# Mutational analysis of a minibinder against an Amoebophrya BSD domain-containing protein

The target was a BSD domain-containing protein from an unclassified Amoebophrya, and the sequence used may represent a single domain.

Target sequence: MGNVQPGSGLNPGDASGGALELRSGVQSNFYPWKEIIEYVYNKANAVPATGLSRELLIQILEGIDPQVRDLTEGSNVDICDKLGLEGTFQPPTDWALALLKQIPTLQKARYEIVPRFIEEESFWSRYFSQILYIVQDELEKHGIHVEDTKLADEG

The site comprised a largely acidic helical surface and an adjoining loop, approached by helices 1 and 4 of an 88-residue minibinder.

Starting binder: SEEEARRRMILALLQAAKAAAKSGNKEAVIANLELVAELEGNEKLKELVKGYIEKFKSTEYKSAEELAKAFASLISDYGRLKFRIRAQ

This is the structural model for those sequences.
């Protein structure tokens, strides 16, 4: 938890207020977050016998939310810097479309950066590669270790 | 700003080094990375880049593909370290 404010009136990190509604028990089908987290989880060397339970999924989502939101905050230079030079994972188109609907700052970042500074395919690969790193880091806090080399598509 | 300009320069140099690696030009890879190391403000990132410079200097690559794969390792390590620095 990066946010320590009590109650259901949590202050989100930006003015959009809508991206990743993970505060205070928000109920959803978790698409595509469950699929993203499972992608990383299934590459772990050892996992709990209970698997990726709903309770664990919610804890992971709450842990990654501020970091995911941060990826698309700041100036175009700040965002490009956070995304890096290339991605190691190309997402399914459905994942990208779903996040565009959920994260208003992502809509703005894509509009301003693509294709002017980063080509479309590369933008998504870089963005999702950062998300996979964020998920890996959060899973490690829960004792679930994924080797860095397992997150890359290219072999 | 000056900080933004520096970050743009580092990204541009890393991209130039990537292109040089894909063409098999190890000398150009090293030259661009030396500039990255000079401009890089974070000591851990600087040390990572310097370590890779020495690796490139001391390694004979038999093909552009082999050099490009070695360079991809740098980019992966650099991106992951940068994430971890930012996450602290």
């Amino acid at each position: 938890m990066g946010n320590v404010q009590p109650g259901s009136g949590l202050n989100p990190g930006d003015a959009s207020g809508g991206a990743l509604e993970l505060r205070s028990g928000v109920q959803s089908n978790f698409y595509p977050w469950k699929e993203i987290i499972e992608y990383v989880y299934n590459k772990a060397n050892a996992v709990p016998a209970t698997g990726l339970s709903r309770e664990l999924l919610i804890q992971i989502l709450e842990g990654i939310d501020p970091q995911v939101r941060d990826l698309t905050e700041g100036s175009n230079v700040d965002i490009c810097d956070k995304l890096g030079l290339e991605g190691t994972f190309q997402p399914p188109t459905d994942w990208a479309l779903a996040l565009l609907k959920q994260i208003p700052t992502l809509q703005k970042a894509r509009y301003e950066i693509v294709p002017r500074f980063i080509e479309e395919e590369s933008f998504w690969s870089r963005y999702f590669s950062q998300i996979l790193y964020i998920v890996q880091d959060e899973l490690e806090k829960h004792g679930i270790h994924v080797e860095d080399t397992k997150l890359a598509d290219e072999g | 700003s000056e900080e933004e300009a520096r970050r743009r320069m580092i990204l541009a140099l890393l991209q130039a080094a990537k292109a040089a690696a894909k063409s098999g030009n190890k000398e150009a890879v090293i030259a661009n990375l030396e500039l990255v190391a000079e401009l890089e403000g974070n000591e851990k990132l600087k040390e990572l880049v310097k370590g890779y410079i020495e690796k490139f200097k001391s390694t004979e690559y038999k093909s552009a593909e082999e050099l490009a794969k070695a360079f991809a390792s740098l980019i992966s390590d650099y991106g992951r370290l940068k994430f971890r620095i930012r996450a602290q």

Nothing here was measured; every structure and outcome was computed.

Initially, binder helix 1 lay against target Val77, Asp78 and the loop residues Leu85 and Glu86. Helix 4 shared that loop and also reached target Asp81, Lys82, Tyr133, Ile134, Asp137 and Asp148. Each mutant was compared with the parent sequence, meaning the best design up to that point. All mutations were in the binder.

## 1. Positions 7, 14, 75 and 86

Combining Arg7 to Tyr, Leu14 to Ile, Ile75 to His and Arg86 to Asn lowered predicted affinity. In the parent sequence, Arg7 formed a salt bridge with target Asp78, Leu14 and Ile75 lay against target Leu85, and Arg86 touched target Lys82. The mutant could not be placed reliably. Lost charge pairing and poorer hydrophobic packing were both plausible causes.

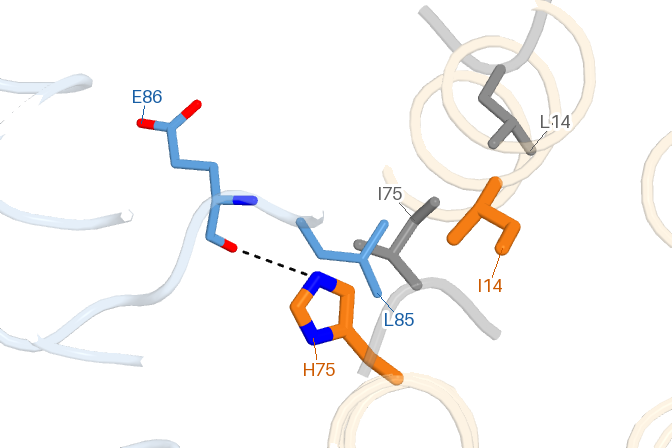
Ile75 to His and Leu14 to Ile near target Leu85 and Glu86, with old side chains gray, new ones orange and target residues blue. Here and below, any dashes link polar atoms that lie close in one sampled model; the description keeps to bonds found in a majority of the models.

## 2. Position 76

Ser76 to Tyr left computed binding essentially unchanged. Serine had only grazed target Tyr133, whereas tyrosine reached from helix 4 to target Tyr133, Asp148, Leu151 and Ala152 and hydrogen-bonded to Gln136. However, the binder shifted and its Arg7 lost the salt bridge to target Asp78, possibly offsetting the gain. The mutation was not kept.

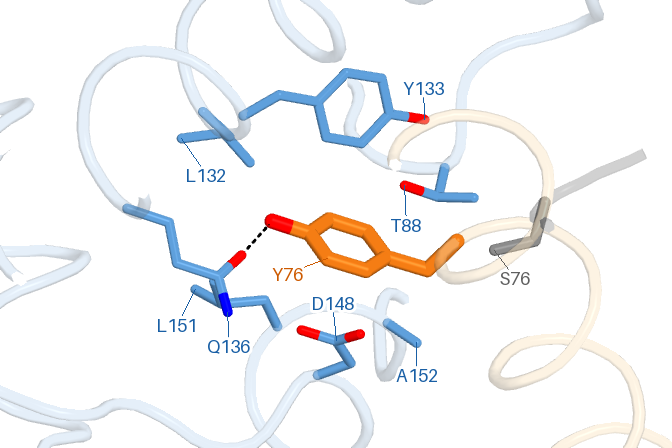
Ser76 to Tyr among target Tyr133, Gln136, Asp148, Leu151 and Ala152.

## 3. Positions 4, 15, 76 and 83

The mutant carrying Glu4 to Arg, Gln15 to Glu, Ser76 to Arg and Phe83 to Val far outperformed the parent sequence in silico. On helix 1, Arg4 replaced a like-charge approach to target Asp78 with a salt bridge, and Glu15 paired with target Arg126. On helix 4, Arg76 rested against target Tyr133 and Asp148, while Val83 kept phenylalanine's contacts with Tyr133 and Ile134 but not Asp137. Better charge matching probably contributed, although no mutation was tested alone here. All four were carried forward.

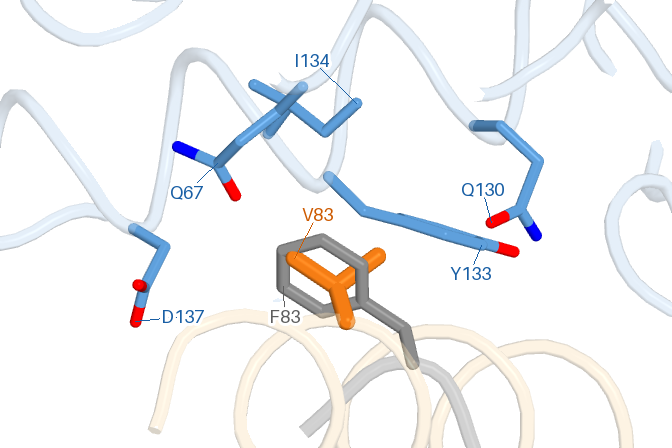
Phe83 to Val with target Gln67, Gln130, Tyr133, Ile134 and Asp137.

## 4. Position 18

Predicted affinity rose with Lys18 to Gln, which entered the parent sequence. Both residues, on helix 1, touched target Leu85 and hydrogen-bonded to the Glu86 backbone, but glutamine gave up the salt bridge to Glu86. The contacts did not explain the gain; a neutral amide may cost less to shield from water beside a leucine.

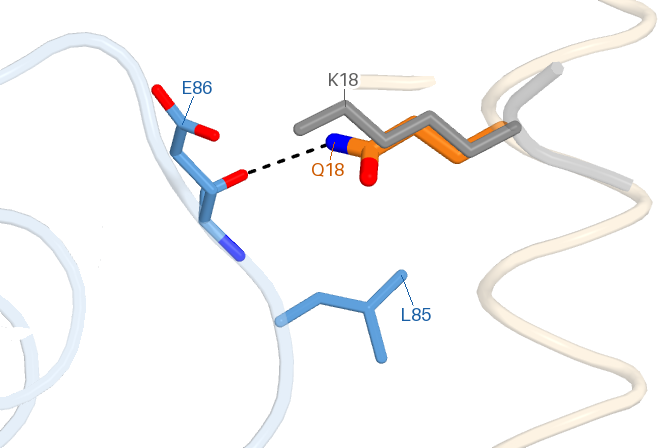
Lys18 to Gln beside target Leu85 and Glu86.

## 5. Positions 15, 18, 82 and 84

Together, Glu15 to Thr, Gln18 to Met, Lys82 to Gly and Arg84 to Met were predicted to weaken binding greatly. The replaced side chains had made salt bridges to target Arg126, Asp81 and Asp137 and the hydrogen bond to the Glu86 backbone. No dependable binding geometry emerged. Removing so much polar pairing probably hurt, and glycine may also have destabilized helix 4.

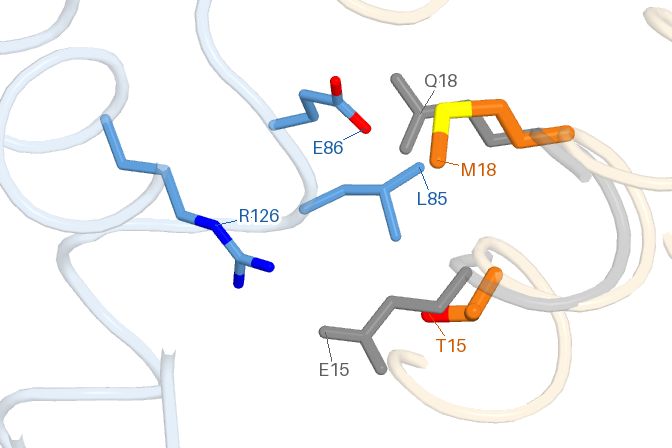
Gln18 to Met and Glu15 to Thr near target Leu85, Glu86 and Arg126.

## 6. Position 75

Computed binding went down sharply with Ile75 to Leu. This helix 4 residue still touched target Leu85, but helix 1 lost the contacts of Leu11, Glu15 and Gln18 with target Gly84, Arg126 and the Glu86 backbone, respectively. Because the isomers differ only in branching, isoleucine's shape may have helped align the target loop with helix 1.

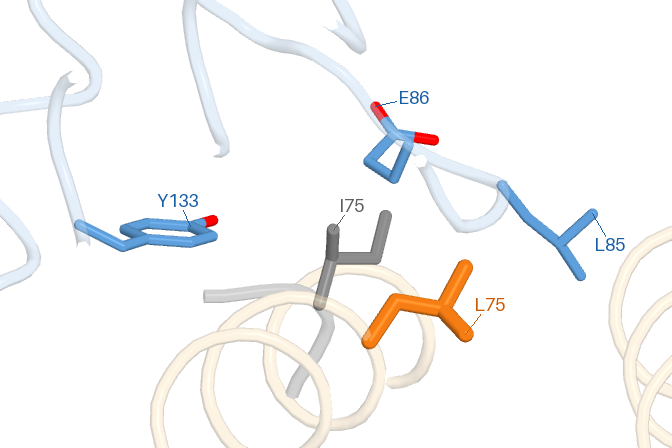
Ile75 to Leu with target Leu85, Glu86 and Tyr133.

## 7. Position 75

Ile75 to Phe caused a large fall in predicted affinity. The ring maintained contact with target Leu85, yet binder Gln18 again lost its hydrogen bond to the loop backbone. Hydrophobicity alone therefore appeared insufficient at position 75.

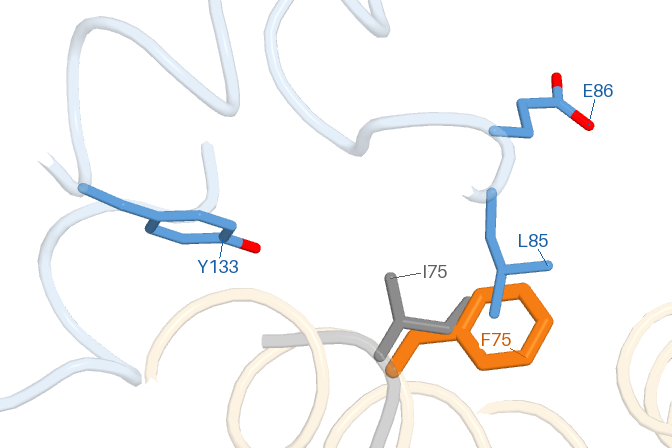
Ile75 to Phe with target Leu85, Glu86 and Tyr133.

## 8. Position 11

Leu11 to Arg was expected to reduce affinity. Leucine on helix 1 had fitted against target Cys80 and Gly84, and arginine retained only Cys80. Despite the nearby acidic residues, this patch seemed to suit a compact nonpolar side chain better than a long, charged one.

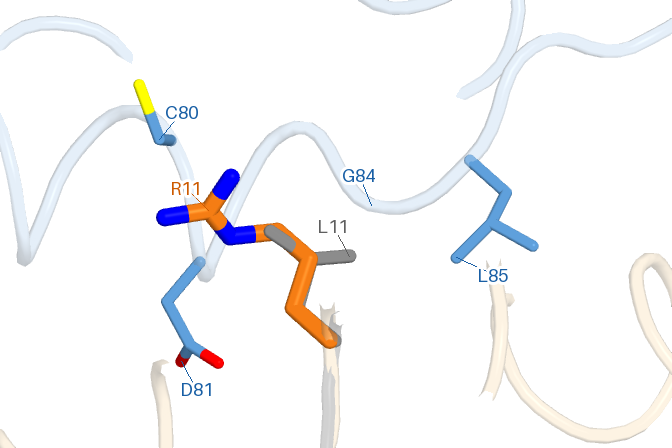
Leu11 to Arg beside target Cys80, Asp81, Gly84 and Leu85.

## 9. Position 71

The Phe71 to Ile mutant underperformed severely in silico. Phenylalanine on helix 4 had only brushed target Leu85, and isoleucine made no persistent target contact. Binder Leu11 also lost target Cys80, and Gln18 lost its hydrogen bond to the loop. The ring may thus have supported the interface indirectly, through packing within the binder.

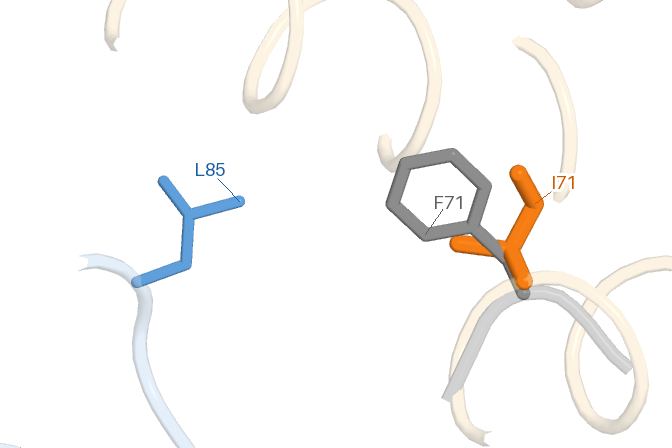
Phe71 to Ile near target Leu85.

## 10. Positions 82 and 84

Pairing Lys82 to Arg with Arg84 to Lys made little difference to predicted affinity, and neither was kept. Arg82 preserved the salt bridge and backbone hydrogen bond to target Asp81, while Lys84 paired with target Asp137 and Glu140. Either basic residue seemed adequate at these helix 4 positions.

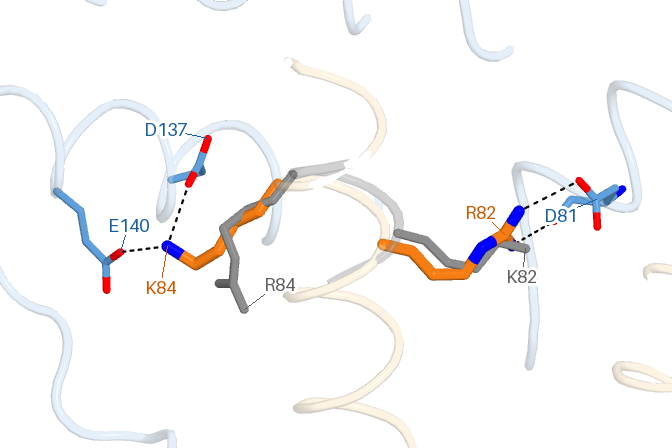
Lys82 to Arg and Arg84 to Lys with target Asp81, Asp137 and Glu140.

## 11. Positions 7 and 15

With Arg7 to Glu and Glu15 to Asp, computed binding dropped steeply. Arg7 had paired with target Asp78 and Asp81, and Glu15 with target Arg126, but the mutant's placement was uncertain. Glu7 would probably repel the aspartates, and the shorter Asp15 might not reach Arg126; these effects could not be separated.

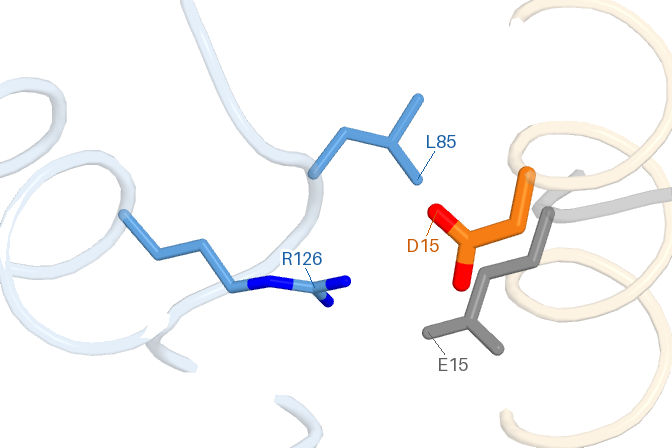
Glu15 to Asp near target Leu85 and Arg126.

## 12. Positions 8 and 84

Arg8 to Tyr with Arg84 to Tyr performed about as well in silico as the parent sequence, which was retained. Tyr8 made fuller contact with target Val77, whereas Tyr84 lost the salt bridge to target Asp137 and scarcely reached it. The changes may have cancelled, or each may have mattered little.

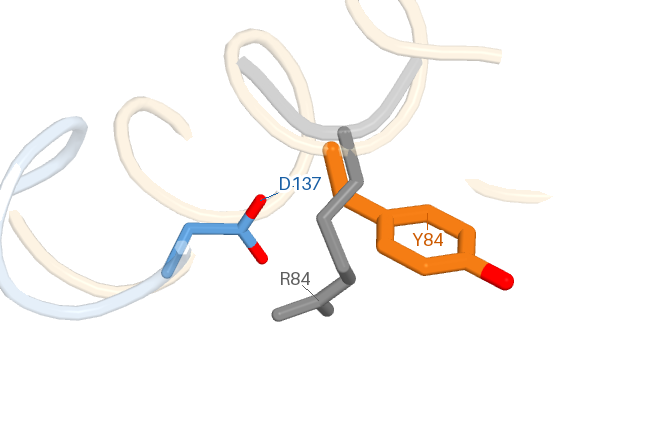
Arg84 to Tyr beside target Asp137.

## 13. Positions 76 and 83

Arg76 to Ser and Val83 to Asn were jointly predicted to strengthen binding, and both were carried forward. Ser76 kept contact with target Tyr133 and added a hydrogen bond to Asp148. Asn83 stayed against target Ile134, trading contact with Tyr133 for a hydrogen bond to Gln130. Binder Arg86 exchanged its own bond to Gln130 for a salt bridge with target Asp70, while Arg80 and Ala87 gained contact with target Asp137 and Gln67, respectively. Helix 4 appeared to have found a better polar fit.

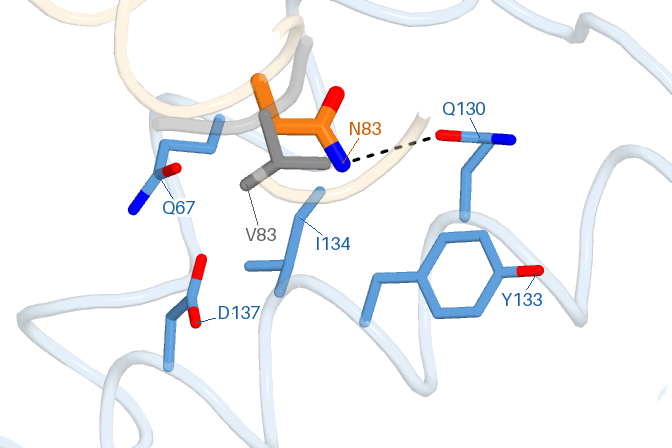
Val83 to Asn among target Gln67, Gln130, Tyr133, Ile134 and Asp137.

## 14. Positions 8, 11, 15 and 86

Arg8 to Gly, Leu11 to Lys, Glu15 to Lys and Arg86 to Ser were together expected to reduce affinity greatly. No reliable complex was obtained. Judging from the parent sequence, Lys15 would face the like charge of target Arg126, Lys11 would bring charge against target Gly84, and Ser86 could not form the salt bridge to target Asp70. Any of these could have contributed.

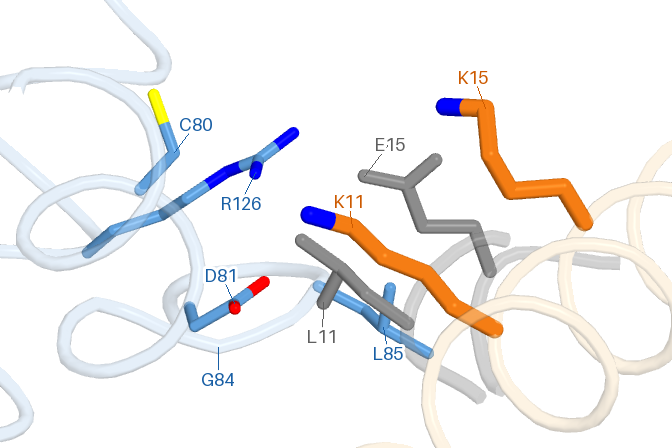
Glu15 to Lys and Leu11 to Lys near target Cys80, Asp81, Gly84, Leu85 and Arg126.

## 15. Position 76

Ser76 to Arg left predicted affinity about level and was not adopted. Arginine still touched target Tyr133 but lost serine's hydrogen bond to Asp148. Because this reversal retained Asn83, it pointed to Val83 to Asn as the main source of the gain in mutant 13.

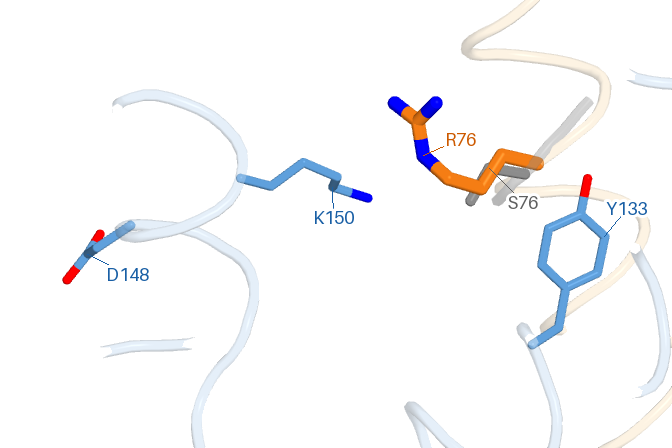
Ser76 to Arg with target Tyr133, Asp148 and Lys150.

## 16. Position 84

Arg84 to Asn lowered computed binding. The short, neutral side chain hardly reached target Asp137 and lost the salt bridge. That loss was a plausible cause, although mutant 12 had tolerated it, perhaps because its tyrosines compensated.

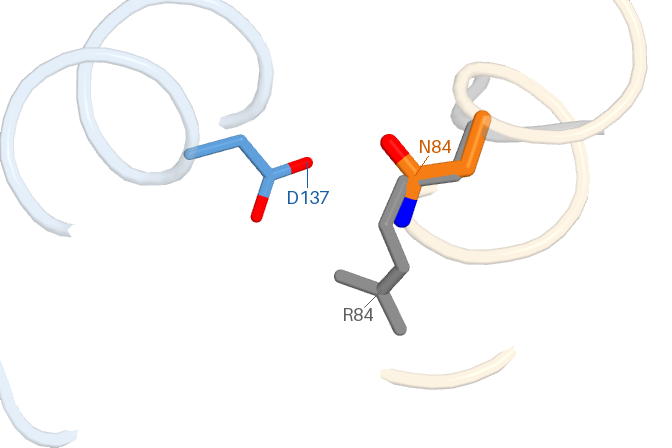
Arg84 to Asn beside target Asp137.

## Final design and target preferences

Mutant 13 was the best design overall and far outperformed the starting binder in silico, with a confidently predicted interface. Its net mutations were Glu4 to Arg, Gln15 to Glu, Lys18 to Gln and Phe83 to Asn.

Final binder: SEERARRRMILALLEAAQAAAKSGNKEAVIANLELVAELEGNEKLKELVKGYIEKFKSTEYKSAEELAKAFASLISDYGRLKNRIRAQ

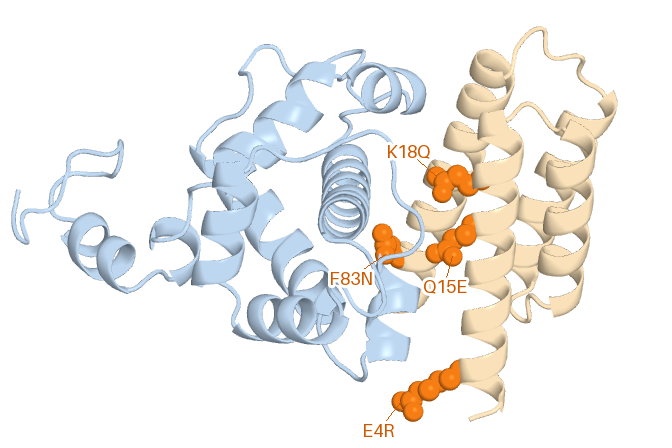
The final complex, with the target pale blue, the binder pale orange and side chains differing from the start as orange spheres.

The predictions favored a closely fitted nonpolar surface around target Gly84 and Leu85, formed by binder Leu11, Leu14 and Ile75 and apparently supported by Phe71. Beside it, neutral Gln18 was preferred to lysine for bonding to the target Glu86 backbone.

Around this center, the favored designs matched the target's charges. Binder Arg4, Arg7 and Lys82 faced target Asp78 and Asp81, Arg80 and Arg84 faced the acidic patch around target Asp137, Arg86 met target Asp70, and Glu15 met target Arg126. Most of these pairings were not tested individually. Position 83 favored asparagine, bonded to target Gln130, over valine, whereas position 76 accepted serine, arginine or tyrosine.

The predictions argued against reshaping Ile75, replacing Phe71 with isoleucine, putting a positive charge at position 11 or shortening Arg84 to asparagine. Charge reversals at positions 7 and 15 also appeared best avoided, although they were examined only alongside other mutations.